The surface this nanobody covers lies on a bacterial STAS domain-containing protein, where a helix bearing tryptophan and methionine runs beside a loop carrying arginine, leucine and glutamate.

Target: MPKVEVRISGAPEKEKIQSKLAFSAIVKGDVIIQSRLESDATLNDHLVWLWGMLKNERRFLKTLQAEGARISCHCTTSKREIHLLPNAAEMIHLLGIELIIETKSSS

Starting nanobody: QVQLVESGGGLVQAGGSLRLSCAASESLSSFFALGWFRQAPGPEREFVATISYGGGITYYRNSVKGRFTISRDNAKNTVYLQMNNMKPEDTAVYYCAANRRVISSYPEDYEYWGQGTQVTVSS

Predicted starting complex, target first:
Amino acid sequence: MPKVEVRISGAPEKEKIQSKLAFSAIVKGDVIIQSRLESDATLNDHLVWLWGMLKNERRFLKTLQAEGARISCHCTTSKREIHLLPNAAEMIHLLGIELIIETKSSS
Amino acid sequence: QVQLVESGGGLVQAGGSLRLSCAASESLSSFFALGWFRQAPGPEREFVATISYGGGITYYRNSVKGRFTISRDNAKNTVYLQMNNMKPEDTAVYYCAANRRVISSYPEDYEYWGQGTQVTVSS
């Protein structure tokens, strides 16, 4: 099952970001927004979840990026086939962030 | 003080349908997400479905997808769970829940809970 989170790296005043994004946490110097879905959720389910949480914060995210923050959506999965539906792809585009998919071999 | 009151529970035959209602004491727009959980005999409340403020984003437990539909009526401050093609394993106490900050399948993210309504599915 995929693990999906948004990572905000290199931003000043991380506690201020966490205050505005109350469902986030600070982990190893990054602000992390981890998907709160676990019931066999697909990549697309997680991306729709992130859209639901972040769509009204797009200007704030853009401000952070202009201040030098790197913002990306990370997906870790062991699946060999990754399905990204058009609506989820559009949501990532509208958020203006990079989608990074890391596949781990099962050997 | 926020109150959530479930109604519509009861006995239904396998394959039948039932609609649960959850009336909130304040506007649904004050919540970020509302949802339904259920508890059969055992310690855990199991996620069933959630709907976001605005109604555009829904999530379902995989075992109820295609059979259950969560919806809302903002004018009535009410959230519904339409349960179709019911099975004996759907037997549980169903709880309405709400929170002000996150869309979640985890009970610990929900701040407000109803008293529950019993749903029994006979074979």

Nothing here was measured in a lab: every structure and effect comes from computation. Numbering is sequential along each chain. Each step edits the template, the best design so far, and only an improvement replaces it.

Is predicted binding gained or reduced with S52L? Reduced, sharply. The binder's S52, in CDR2, has no steady target contact, and with leucine the model cannot place the nanobody reliably. The contacts don't explain why.

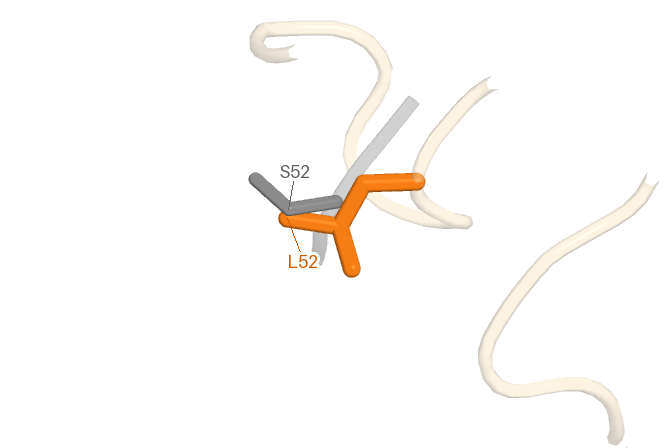
S52L, with no target residue near enough to draw; close-ups show old side chains in gray, new ones in orange and target residues in blue. Dashes in these pictures mark polar contacts in a single prediction; the description keeps to bonds found in a majority of the models.

How does F32V affect modelled binding? Unfavourably. In CDR1, F32 rests against the target's M53, and with valine the pose becomes uncertain. The smaller side chain may give too little support in this template.

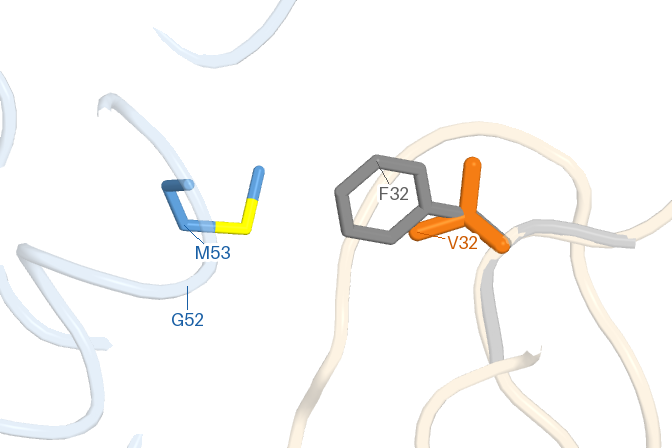
F32V laid onto the earlier pose, beside target G52 and M53.

What's Y106Q likely to do to binding? Likely diminish it greatly. Y106, in CDR3, lies against the target's R36, and the variant has no dependable pose. An aromatic ring probably gives arginine a flat surface that glutamine cannot.

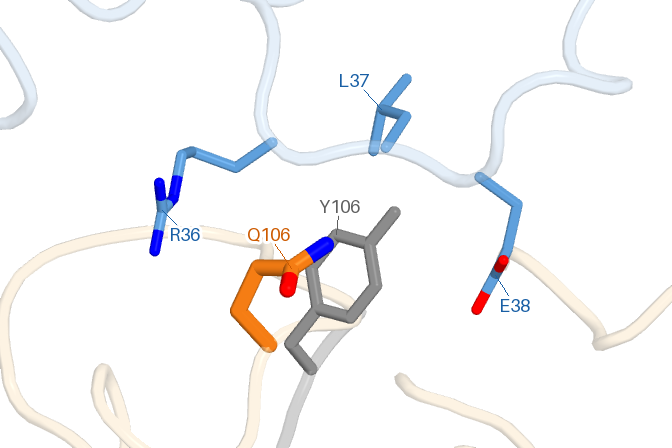
Y106Q with target R36, L37 and E38.

Is predicted binding gained or reduced with I103L/Y106F? Gained, and both CDR3 edits enter the template. L103 keeps the backbone hydrogen bond and side-chain contact with the target's W49, but gives up its G52 and M53. F106 still meets the target's R36 and now reaches L37, as does the binder's S105. A less polar ring may suit that leucine, though neither edit can be credited alone.

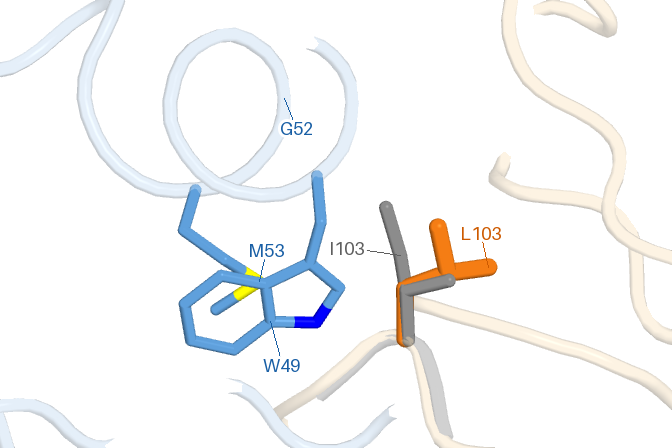
I103L with target W49, G52 and M53.

What effect does G54D have on modelled binding? A favourable one, so it is carried forward. Glycine makes no steady contact from this CDR2 position, whereas aspartate forms a salt bridge with the target's K55. The binder's Y53 also gains a hydrogen bond to the target's N56. Pairing opposite charges plausibly anchors the loop.

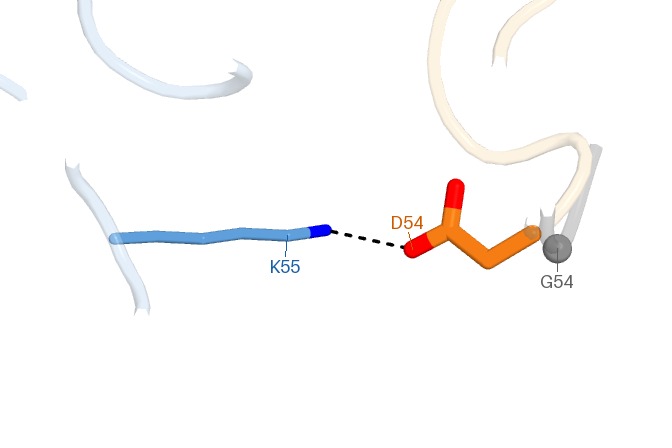
G54D with target K55.

What's S52L likely to do to binding now? Likely enhance it, and it joins the template. Where serine made no steady contact, leucine touches the target's G52, while the binder's I57 shifts from that glycine to the target's W51. Glycine leaves room for a bulky neighbour, but leucine may only exploit it once the intervening edits have settled the interface.

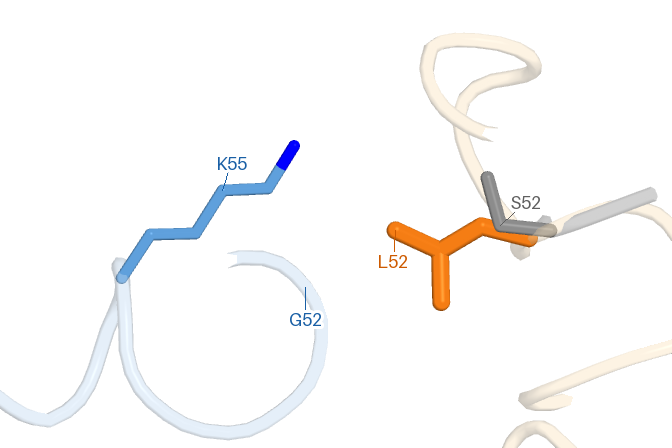
S52L with target G52 and K55.

Is predicted binding gained or reduced with S105G? Greatly reduced. In CDR3, S105 pairs backbone to backbone with the target's R36, hydrogen-bonds through its side chain to the backbones of R36 and E38, and nestles against L37 and E38. Glycine keeps only the backbone pairing, which suggests that a side chain is needed here.

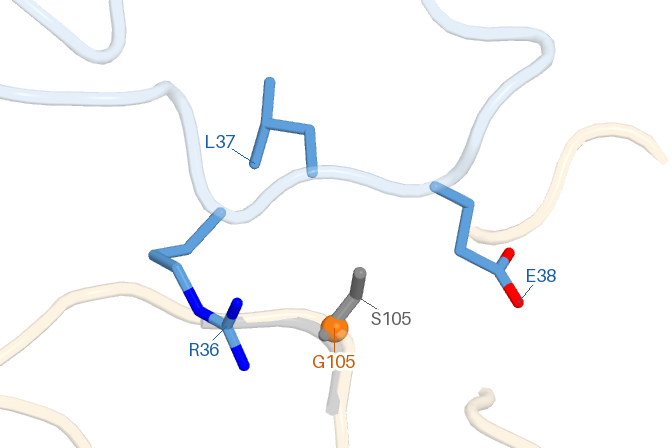
S105G with target R36, L37 and E38.

How does modelled binding respond to S105Q? It suffers. Glutamine keeps most of serine's contacts but loses the side-chain bond to the target's R36 backbone. The binder's Y59 gains hydrogen bonds to the target helix, while its F47, L52 and I57 lose contact with target E38, G52 and W51, respectively. The longer side chain may shift the nanobody at a net cost in this template.

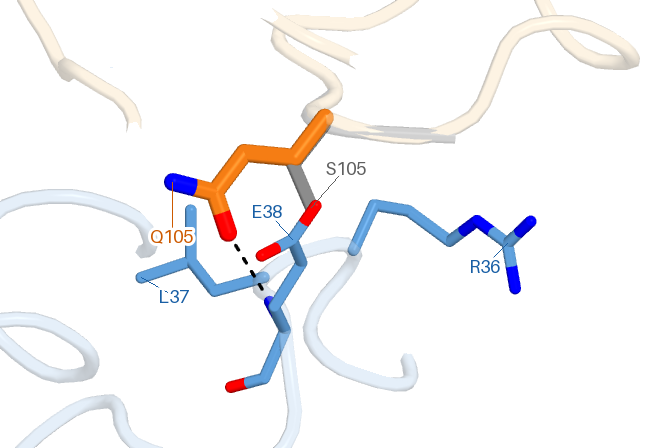
S105Q with target R36, L37 and E38.

What's Y59F/S104L/S105P likely to do to binding? Likely diminish it severely, and no reliable pose emerges. In the template, Y59 in CDR2 touches the target's L37, A41 and D45, S104 in CDR3 grazes R36, and S105 bonds to the target loop. Proline lacks both serine's hydroxyl and its backbone NH, making it a suspect, but the edits aren't separated.

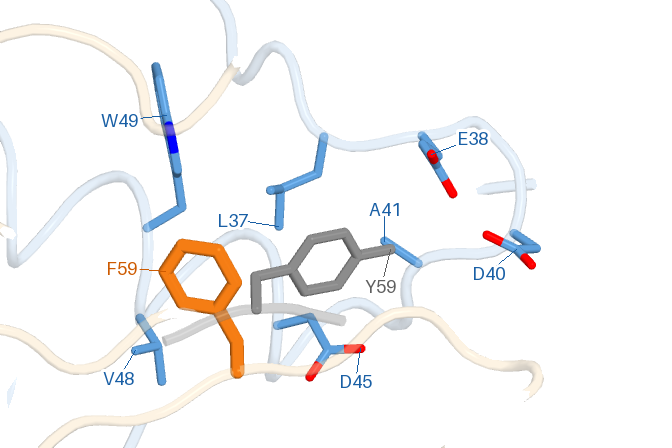
Y59F with target residues including L37, A41, D45 and W49.

Is predicted binding gained or reduced with E108Q? Neither; it's about the same, so the template keeps E108. This CDR3 residue loses its salt bridge with the target's R36, and the binder's R101 ends up near that like charge. The binder's D109, which also pairs with R36, may be enough here.

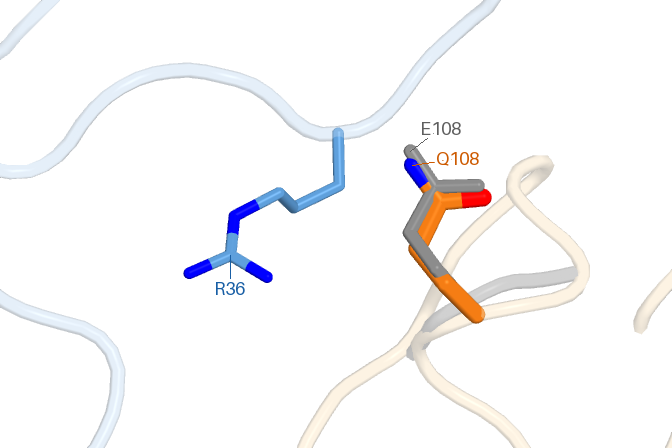
E108Q with target R36.

What is the effect of F32M/I57T/L103I on modelled binding? Strongly unfavourable, leaving the pose unresolved. The edits disturb nonpolar contacts from every CDR to the target helix: F32 with M53, I57 with V48 and W51, and L103 with W49. Altering them together may loosen the fit, with no single edit clearly responsible.

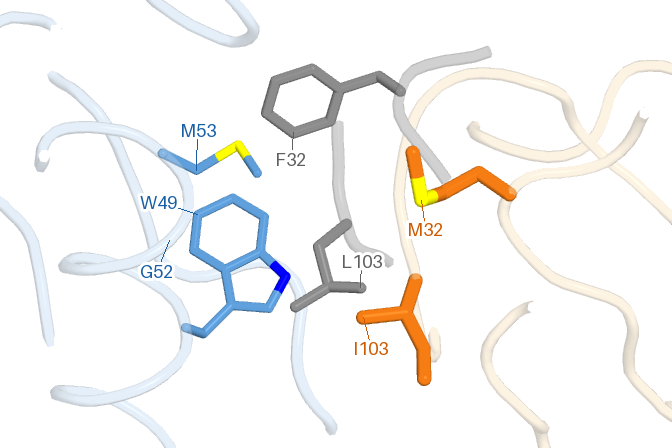
L103I and F32M with target W49, G52 and M53.

What's Y53W/D109Y likely to do to binding? Likely weaken it considerably, with no trustworthy placement. Y53 in CDR2 hydrogen-bonds to the target's N56, and D109 in CDR3 forms a salt bridge with its R36. Both replacements are bulkier, and one removes a hydroxyl and the other a charge, so either could be responsible.

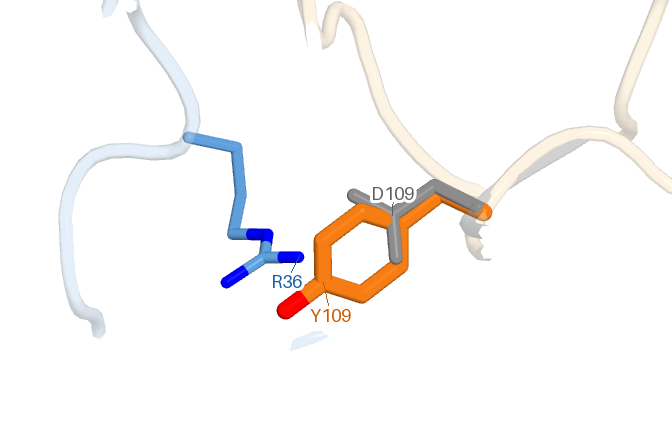
D109Y laid onto the earlier pose, beside target R36.

Is predicted binding gained or reduced with S105T? Neither, so serine stays. Threonine also carries a hydroxyl and reproduces serine's contacts with the target's R36, L37 and E38. The binder's F47 and I57 slip away from target E38 and W51 at no evident cost.

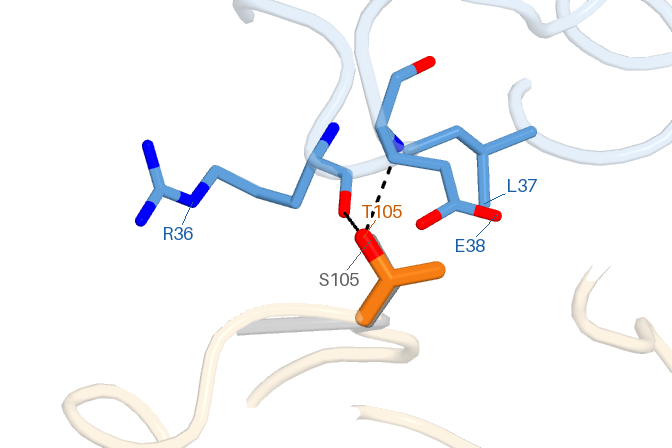
S105T with target R36, L37 and E38.

How does F32V/V102I/S105Q affect modelled binding? Favourably, and all three enter the template. V32 still touches the target's M53. In CDR3, I102 keeps the target's F23 and R36 and trades M53 for W49. Q105 again drops the side-chain bond to R36, while the binder's Y59 gains hydrogen bonds to the backbones of target D45 and W49.

F32V and S105Q each hurt alone, although F32V met an earlier template. This time the binder's L52 keeps its contact. The larger isoleucine may help the shifted arrangement fit, but V102I is never tried by itself.

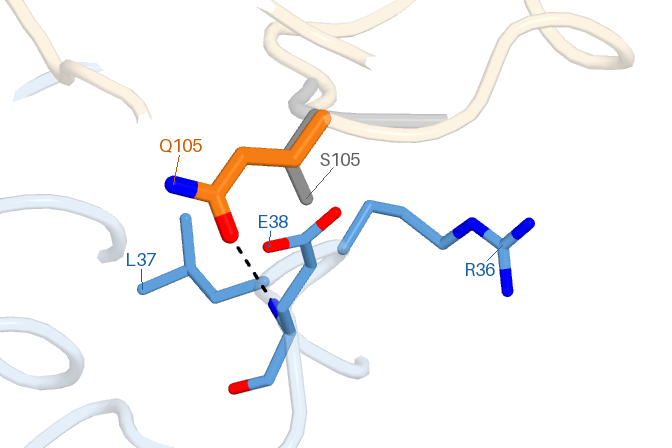
S105Q with target R36, L37 and E38.

What's Y53D/I102V likely to do to binding? Likely diminish it. D53 loses tyrosine's hydrogen bond to the target's N56. V102 keeps isoleucine's partners and regains M53, but the binder's V32, R101 and S104 lose touch with target M53, A22 and R36, respectively. Either shortened side chain could account for the decline.

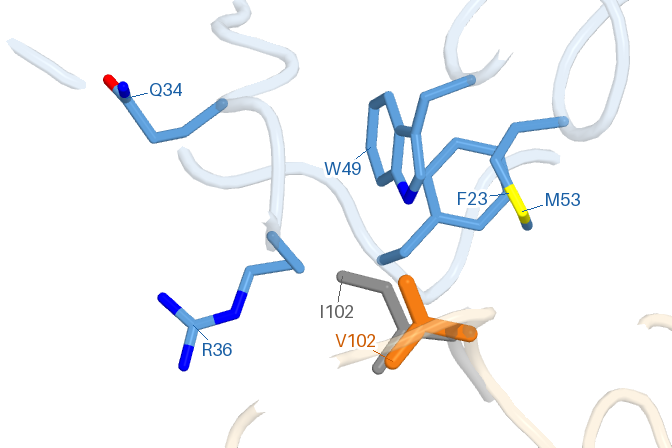
I102V with target F23, Q34, R36, W49 and M53.

Is predicted binding gained or reduced with E108Q on this template? Reduced, heavily. Removing the charge that pairs with the target's R36 now leaves no convincing pose. Perhaps that salt bridge matters more once position 105 has lost its side-chain bond to the same residue.

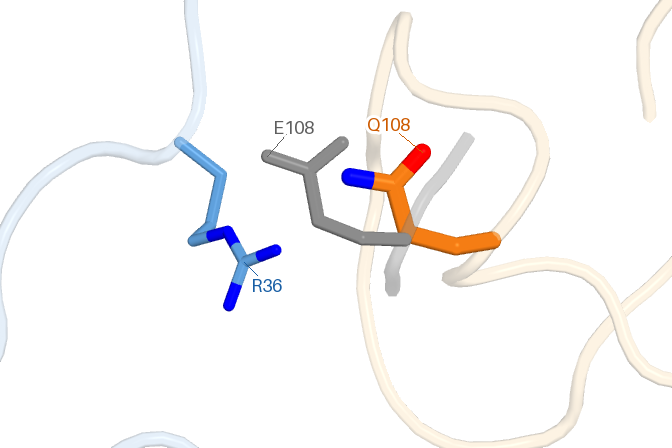
E108Q with target R36.

What effect does L103F have on modelled binding? A strongly unfavourable one. Phenylalanine keeps leucine's backbone hydrogen bond and contact with the target's W49, but the binder's Y59 loses its close fit against W49, and S104 leaves the target's R36. The ring may be too bulky, displacing its neighbours.

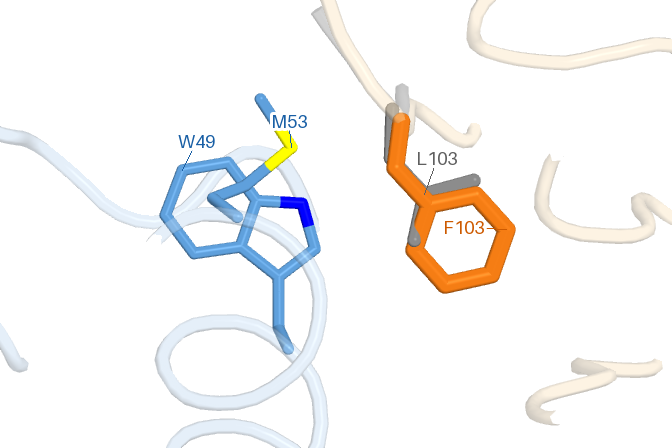
L103F with target W49 and M53.

What's D54N/R101T/S104N likely to do to binding? Likely diminish it a great deal; the model finds no dependable arrangement. D54N removes the charge facing the target's K55. In CDR3, R101T shortens a side chain lying along target A22 and F23, and S104N enlarges one beside R36. Any of these could contribute.

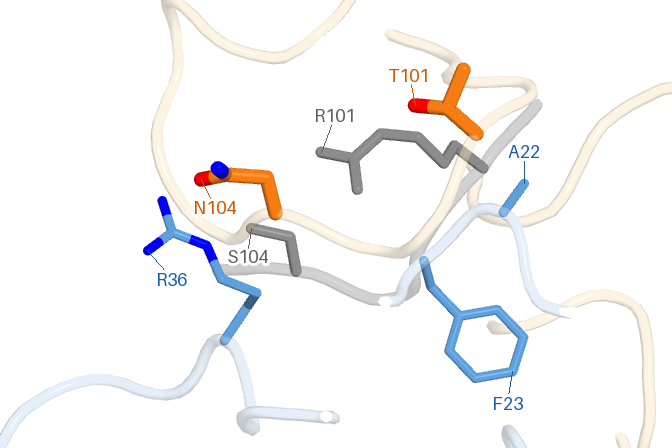
S104N and R101T laid onto the earlier pose, beside target A22, F23 and R36.

The best design carries F32V/S52L/G54D/V102I/I103L/S105Q/Y106F. It has a confidently modelled interface and is predicted to bind far better than the start.

Final nanobody: QVQLVESGGGLVQAGGSLRLSCAASESLSSFVALGWFRQAPGPEREFVATILYDGGITYYRNSVKGRFTISRDNAKNTVYLQMNNMKPEDTAVYYCAANRRILSQFPEDYEYWGQGTQVTVSS

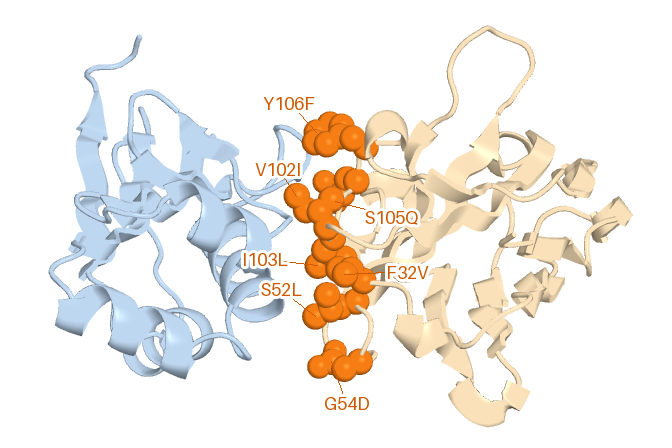
The final complex, with the target pale blue, the binder pale orange and the changed side chains as orange spheres.

The predictions favor a binder that holds both the target's R36 loop and its W49 helix. Around R36, they favor an aromatic ring at binder position 106, acids at 108 and 109, and a polar side chain at 105 that bonds to the loop's backbone. Serine and threonine perform alike there, while glutamine pays off only alongside V32 and I102.

Along the helix, they favor medium-sized aliphatic residues at binder positions 52, 102 and 103, with Y59 bonding to the target backbone. Just beyond it, binder D54 and Y53 pair with target K55 and N56.

The edits to avoid are glycine at 105, glutamine at 106, phenylalanine at 103 and, in the final setting, neutralising E108. Context matters throughout, since the same edit can help one template and harm another.